Substitutions in a minibinder against a HEPN domain protein

The target was a HEPN domain-containing protein from Prolixibacteraceae, possibly a single domain of it. Its site was mostly helical, with nonpolar side chains lying among polar and charged ones.

Target sequence: MANWTKYMDEADSYAKAAVGSYKKEKLGSLVVYNVLSMAVENYLTALCVSTGELPEHSGITSMLRQVGKKMEIPEEFLVEARFLNRFMNFCSLEVLETLEPTREELSRMLDFTNALKEYCNAALVEEESV

Starting minibinder, 65 residues: SIIKHIKKAYEHLRKAILISKLLKFIKENGDMDDEDVASLFILLTPALEREIEKAKEAIEKIKKQ

Predicted starting complex, target first:
Amino acid sequence: MANWTKYMDEADSYAKAAVGSYKKEKLGSLVVYNVLSMAVENYLTALCVSTGELPEHSGITSMLRQVGKKMEIPEEFLVEARFLNRFMNFCSLEVLETLEPTREELSRMLDFTNALKEYCNAALVEEESV
Amino acid sequence: SIIKHIKKAYEHLRKAILISKLLKFIKENGDMDDEDVASLFILLTPALEREIEKAKEAIEKIKKQ
């Protein structure tokens, strides 16, 4: 049993919920952003675990750099991770919302989430099948 | 190291607090008849519990150091 599969399964669930929430517009940017961020964190955790190491830090850019030491990741992923991190104040214990993403910014983040999902599938699921 | 376990405990507690705030916000602003709202509770409630358990595990490792 591959040790990364539970993180992939959770990431897929969060990604689906984020897309659904985005399309319905009922819950606003706060819920969409934080749920998609959970998807991204779980995809990156799956990649870290696949290299034999748990994430040392829980930052999206930190996990990407950790993975990048062992795997070739697209350079645009770091650009998109830094873009997503501009809104990290939703994760602050002190302030829930200091910068709210627009719908266009959320759409870009969801595109990144999907690109990361596809990368993980290619790198992890297809490798396991071989 | 003890420092690594302290950092892990802190990060899991931060995530638990975030999930708790999200659940409160969804309860206050969401339509409970909406499938997407119900789905978020189904996903986030166990996620909150898991983060709390992971924080407790990290603290237990500190105590056993």
């Amino acid at each position: 049993m591959a040790n990364w599969t539970k993180y992939m399964d959770e990431a897929d669930s969060y990604a689906k919920a984020a897309v659904g929430s985005y399309k319905k517009e009922k819950l606003g940017s706060l819920v969409v952003y934080n749920v998609l961020s959970m998807a991204v964190e779980n995809y990156l955790t799956a990649l870290c675990v696949s290299t034999g190491e748990l994430p040392e830090h829980s930052g999206i850019t930190s996990m990407l750099r950790q993975v990048g030491k062992k795997m070739e990741i697209p350079e645009e992923f770091l650009v998109e991770a830094r873009f997503l991190n501009r809104f990290m104040n939703f994760c602050s214990l002190e302030v829930l919302e200091t910068l709210e993403p627009t719908r266009e910014e959320l759409s870009r983040m969801l595109d990144f989430t999907n690109a990361l999902k596809e990368y993980c599938n290619a790198a992890l699921v297809e490798e396991e099948s071989v | 190291s003890i420092i690594k376990h302290i950092k892990k405990a802190y990060e899991h507690l931060r995530k638990a607090i975030l999930i708790s705030k999200l659940l409160k916000f969804i309860k206050e602003n969401g339509d409970m008849d909406d499938e997407d709202v119900a789905s978020l509770f189904i996903l986030l409630t166990p996620a909150l519990e898991r983060e709390i358990e992971k924080a407790k595990e990290a603290i237990e490792k500190i105590k056993k150091q």

All structures and binding outcomes were computed rather than measured. Residues below belong to the binder unless assigned to the target.

1. Consider alanine in place of Leu18, glutamate in place of Asp34 and threonine in place of Asp36. Relative to the start, predicted affinity was lowered. Position 18 lost its packing against target Asn34, and salt bridges from positions 34 and 36 to target Lys26 and Lys24 disappeared. Thr36 and Asp33 both engaged target Lys24, apparently without making up the loss.

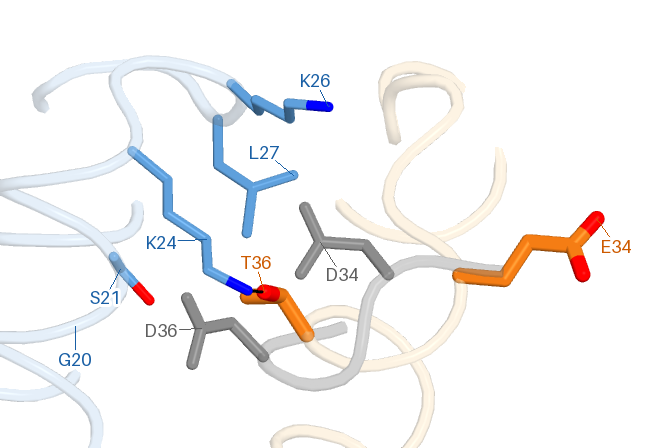
Threonine for Asp36 and glutamate for Asp34 near target Lys24, Lys26 and Leu27, with old side chains gray, new ones orange and target residues blue. Each close-up shows one of several predicted models, with close polar atoms joined by dashes; the text counts only contacts that most of the models share.

2. For arginine in place of Lys21, phenylalanine in place of Leu22 and tyrosine in place of Asp31, predicted binding was sharply down. No reliable binding arrangement emerged. Leu22, on the first helix, had rested against target Asn34, where an aromatic ring may have been too bulky.

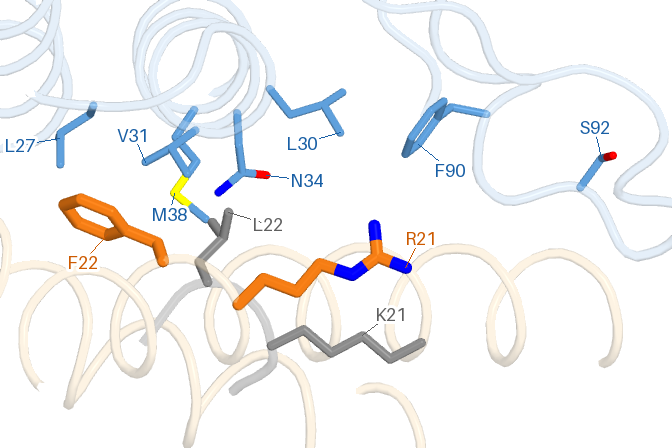
Phenylalanine for Leu22 and arginine for Lys21, near target Val31 and Asn34.

3. With arginine in place of Lys4, phenylalanine in place of Leu22 and tyrosine in place of Arg50, the start remained by far the better predicted binder. The variant could not be placed confidently. Besides possible crowding at position 22, it lacked the positive charge that had paired Arg50 with target Glu10.

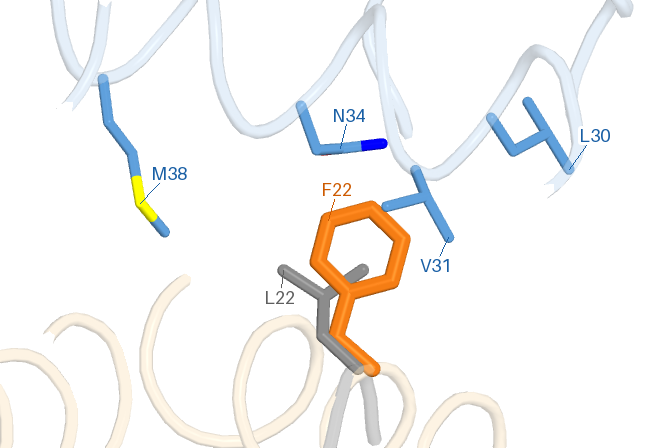
Phenylalanine for Leu22, near target Val31, Asn34 and Met38.

4. Incorporating phenylalanine in place of Lys4 and threonine in place of Ser39 boosted predicted affinity. Position 4 stayed off the interface. On the second helix, Thr39 now grazed target Ala17, and Leu44 gained packing against target Tyr14. Threonine's extra methyl may have helped seat that helix, though neither substitution was tested alone. Both were carried forward.

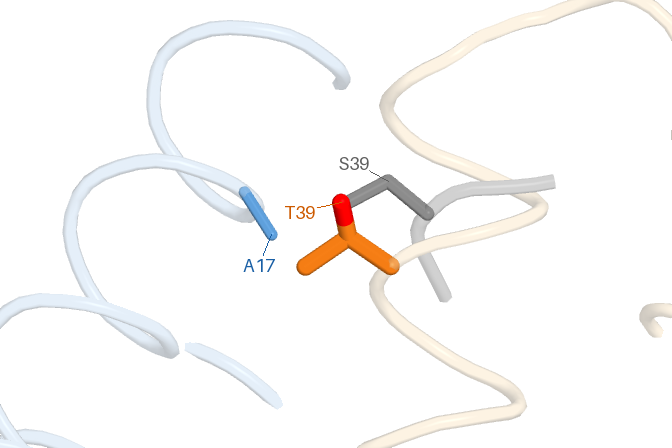
Threonine for Ser39, beside target Ala17.

5. With arginine in place of Lys15, glutamate in place of Leu22 and valine in place of Leu40, predicted affinity fell steeply. Arg15 preserved the salt bridge to target Glu41, but the binder shifted, and position 40 left target Ala17 and Val35 for Leu27. Glu22 hydrogen-bonded to target Asn34, yet its charge was probably costly against the target's nonpolar Val31.

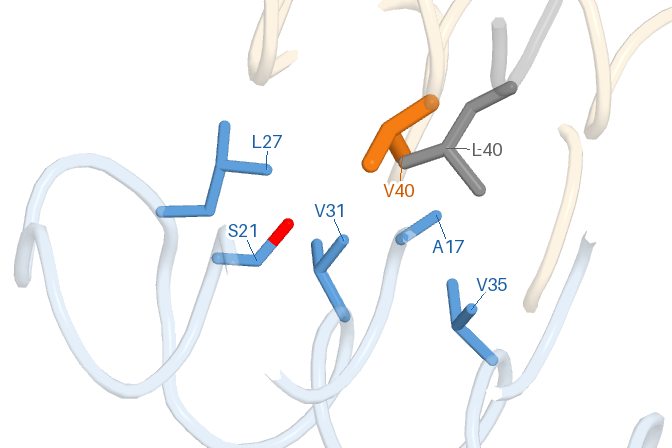
Valine for Leu40, near target Ala17, Leu27 and Val35.

6. The binder received tyrosine in place of Lys8, glutamine in place of Asp34 and tyrosine in place of Glu35. The predicted outcome was a large decline, with no dependable complex. Asp34, in the loop, had formed salt bridges with target Lys24 and Lys26, which neutral glutamine could not reproduce.

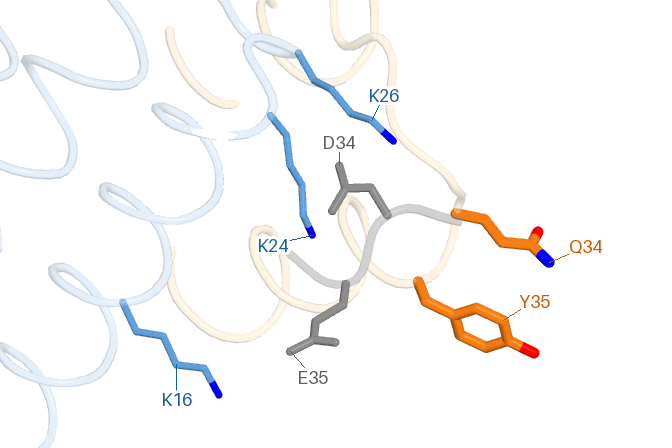
Glutamine for Asp34 and tyrosine for Glu35, overlaid on the earlier pose near target Lys16, Lys24 and Lys26.

7. Consider valine in place of Leu18, glutamate in place of Phe25 and arginine in place of Ile26. Relative to the best design so far, predicted affinity was greatly lowered, and the binder's placement became uncertain. Phe25 and Ile26 had together covered target Leu27 and Val31, a greasy patch probably ill suited to charges.

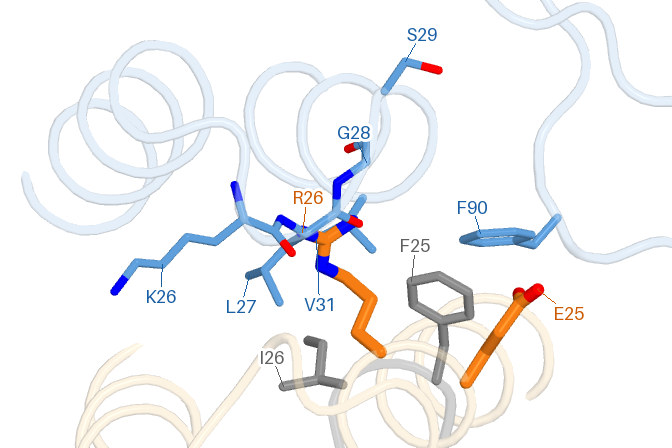
Arginine for Ile26 and glutamate for Phe25, overlaid on the earlier pose near target Leu27 and Val31.

8. For alanine in place of Arg14 and threonine in place of Ile52, predicted binding was about flat. Arg14 had only brushed target Cys91, and position 52 had no lasting contact, so there seemed little to lose. Neither substitution was kept.

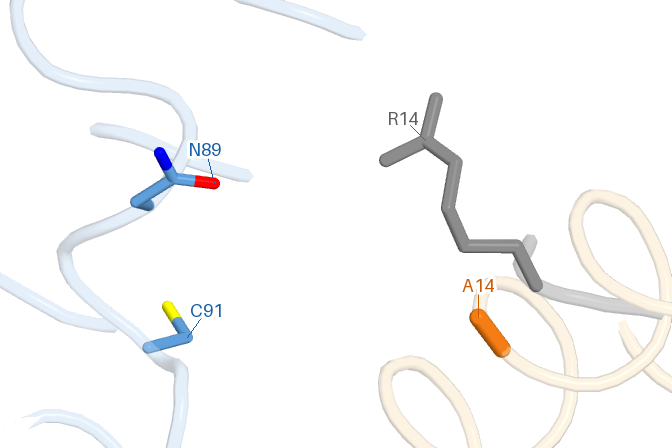
Alanine for Arg14, near target Asn89 and Cys91.

9. With tyrosine in place of Phe4 and glutamate in place of Arg14, the best design so far was roughly matched in predicted binding, and was retained. Neither new residue engaged the target. Tolerance of a reversed charge suggested that Arg14 contributed little.

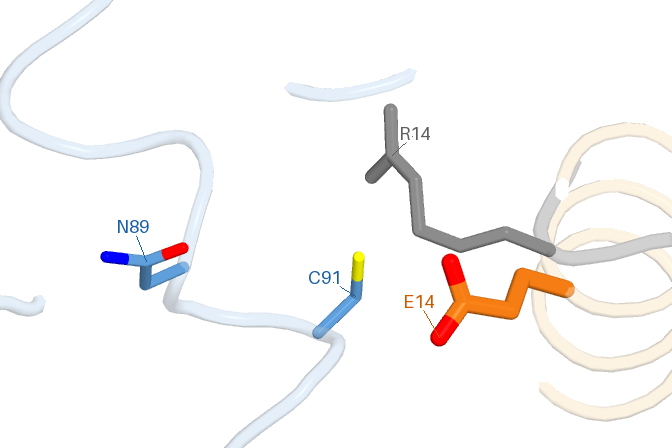
Glutamate for Arg14, near target Asn89 and Cys91.

10. Incorporating serine in place of Glu11, glutamine in place of Leu22 and phenylalanine in place of Ile26 greatly reduced predicted affinity. No trustworthy arrangement remained. Leu22 and Ile26 had both pressed against target Val31, and a polar amide and a larger ring may have spoiled that fit.

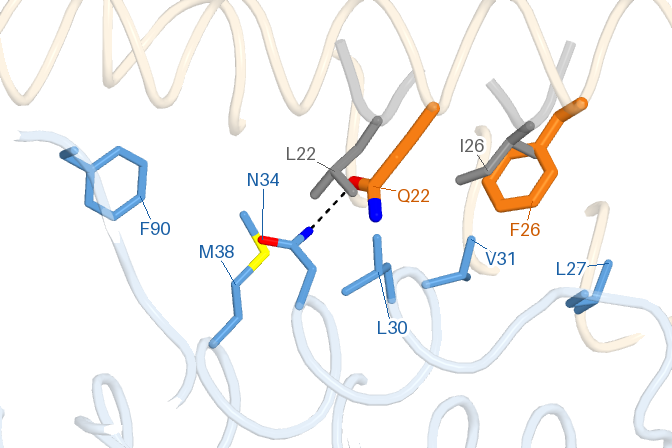
Glutamine for Leu22 and phenylalanine for Ile26, near target Leu27, Val31 and Asn34.

11. With glutamate in place of Leu22 and valine in place of Leu44, predicted affinity fell steeply, leaving the geometry unresolved. Both helices plausibly suffered: glutamate brought charge to a packing position, while the shorter valine may not have reached target Tyr14 and Met38 as Leu44 had.

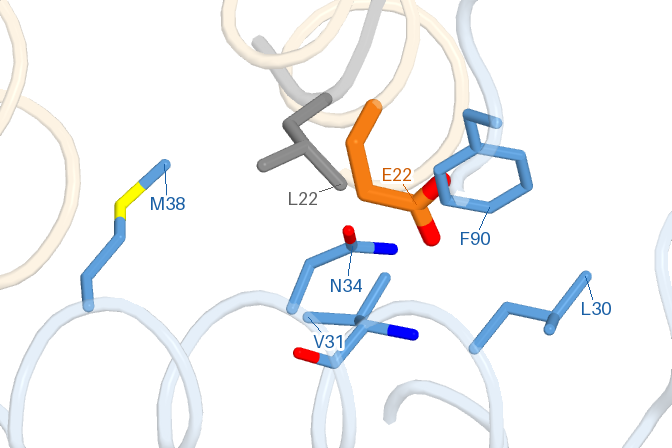
Glutamate for Leu22, overlaid on the earlier pose near target Val31 and Asn34.

12. The binder received serine in place of Tyr10 and valine in place of Leu43. The predicted outcome was a decline. Position 10 had no steady contact either way. Val43 still met target Ser13 and Tyr14, but Leu40 lost target Val35 and Leu44 lost target Tyr14, suggesting that the shorter side chain altered how the helix sat.

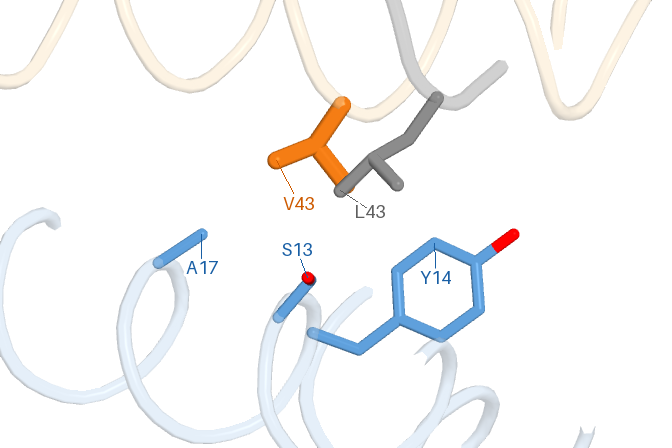
Valine for Leu43, near target Ser13, Tyr14 and Ala17.

13. Consider asparagine in place of Leu22, glutamine in place of Leu40 and tyrosine in place of Leu43. Predicted affinity was greatly lowered, and no convincing complex formed. These leucines had all packed against the target, Leu40 against its Ala17 and Val35, where a polar amide would probably lack hydrogen-bond partners.

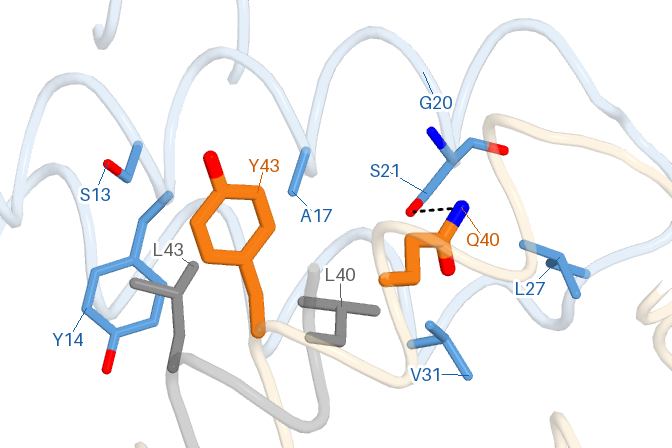
Glutamine for Leu40 and tyrosine for Leu43, near target Ser13, Tyr14 and Ala17.

14. For alanine in place of Arg14, serine in place of Lys21 and tyrosine in place of Phe41, predicted binding was up. None of the new residues held a target contact. Lys15 gained packing against target Met38 while Asp34 lost its salt bridge to target Lys26, so the contacts offered no clear explanation. All three substitutions were carried forward.

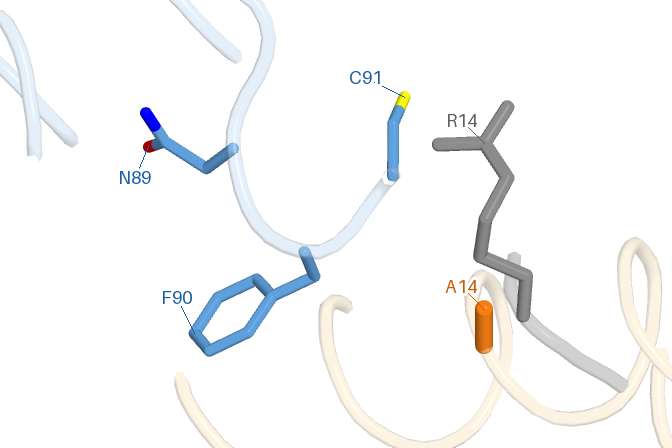
Alanine for Arg14, near target Asn89, Phe90 and Cys91.

15. With lysine in place of Glu11, methionine in place of Ile19 and glutamate in place of Ala47, the best design so far remained much the better predicted binder. Met19 maintained packing against target Met38, but position 11 lost its hydrogen bond to target Ser58. Glu47 also lay near target Glu10, where like charges probably repelled.

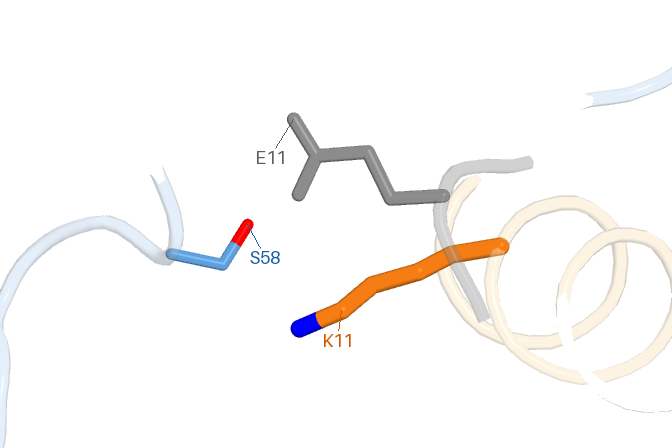
Lysine for Glu11, near target Ser58.

16. Incorporating glutamine in place of Lys7, leucine in place of Ile26 and glutamate in place of Asp33 boosted predicted affinity. Of these positions only 26 engaged the target, moving from its Val31 to its Leu27. Leucine's different branching may have suited this patch, although its effect was not isolated. All three substitutions were kept.

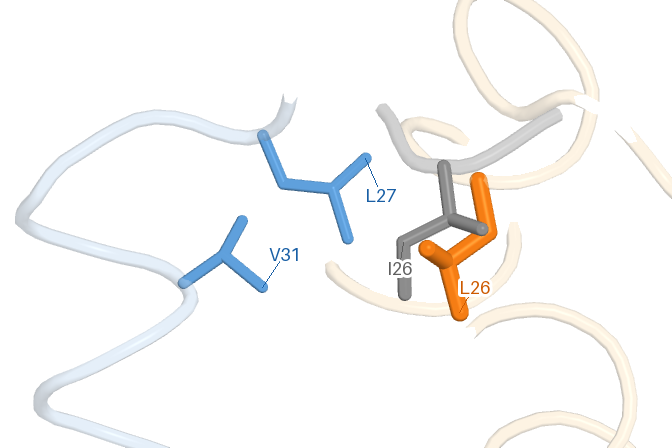
Leucine for Ile26, near target Leu27 and Val31.

17. With alanine in place of Tyr10 and serine in place of Leu43, predicted affinity fell sharply. Tyr10 had only skimmed target Ser92. Ser43 still touched target Tyr14 but lost target Ser13, and Lys15 lost target Met38. Small, polar serine probably replaced leucine's packing even less well than valine had, though both trials also changed Tyr10.

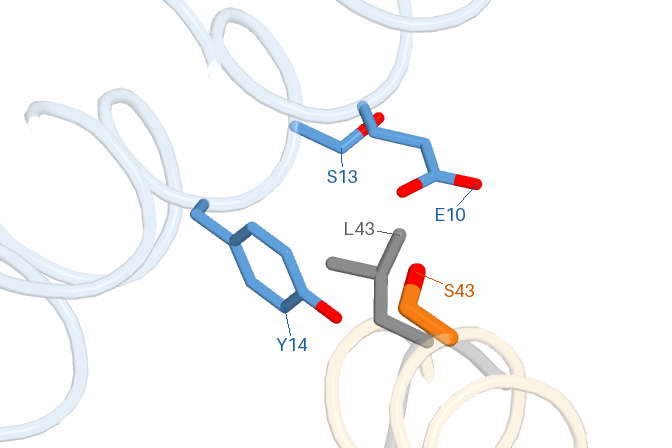
Serine for Leu43, near target Glu10, Ser13 and Tyr14.

18. The binder received phenylalanine in place of Leu22, glutamate in place of Leu43 and isoleucine in place of Leu44. The predicted outcome was a large decline, without a credible placement. Bulk near target Asn34, charge beside target Tyr14 and altered branching against target Met38 could each have contributed.

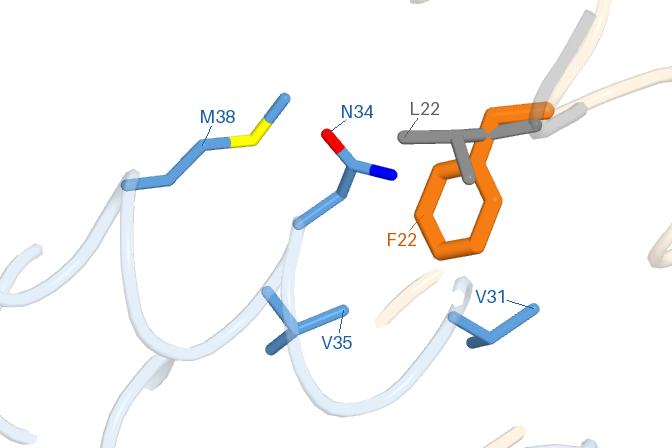
Phenylalanine for Leu22, overlaid on the earlier pose near target Val31, Asn34 and Met38.

The best design overall came from trial 16 and included the substitutions from trials 4 and 14. It was predicted to bind far better than the start.

Final sequence: SIIFHIQKAYEHLAKAILISSLLKFLKENGDMEDEDVATLYILLTPALEREIEKAKEAIEKIKKQ

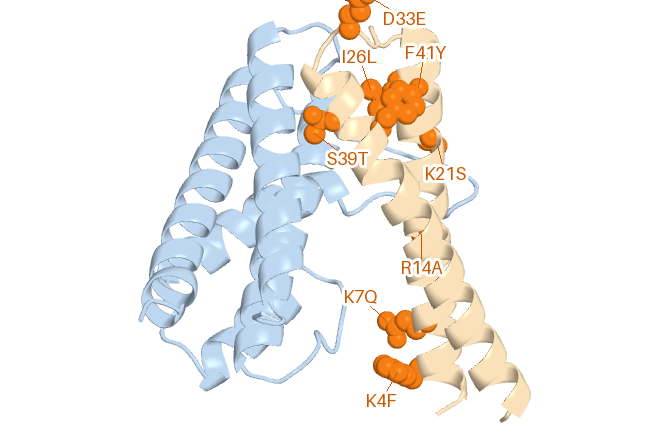
The final complex, with the target pale blue, the binder pale orange and side chains that differ from the start as orange spheres.

The predictions favored a nonpolar face spanning both binder helices. On the first, Leu18 and Leu22 met target Asn34, Ile19 met target Met38, and Leu22, Phe25 and Leu26 covered the target's Leu27 and Val31 patch. On the second, Val37 met target Leu27, while leucines at 40, 43 and 44 covered target Ser13, Tyr14, Ala17, Val35 and Met38. Around this face, the favored design kept complementary charges: Lys15 for target Glu41, Arg50 for target Glu10, and Asp34 and Asp36 for target Lys24.

The predictions disfavored aromatic, polar or charged replacements for Leu22, shorter or more polar residues at 40 and 43, charges at 25 and 26, loss of the aspartate at 34, and an acid near target Glu10. Because substitutions always came in groups, each of these preferences remained an inference.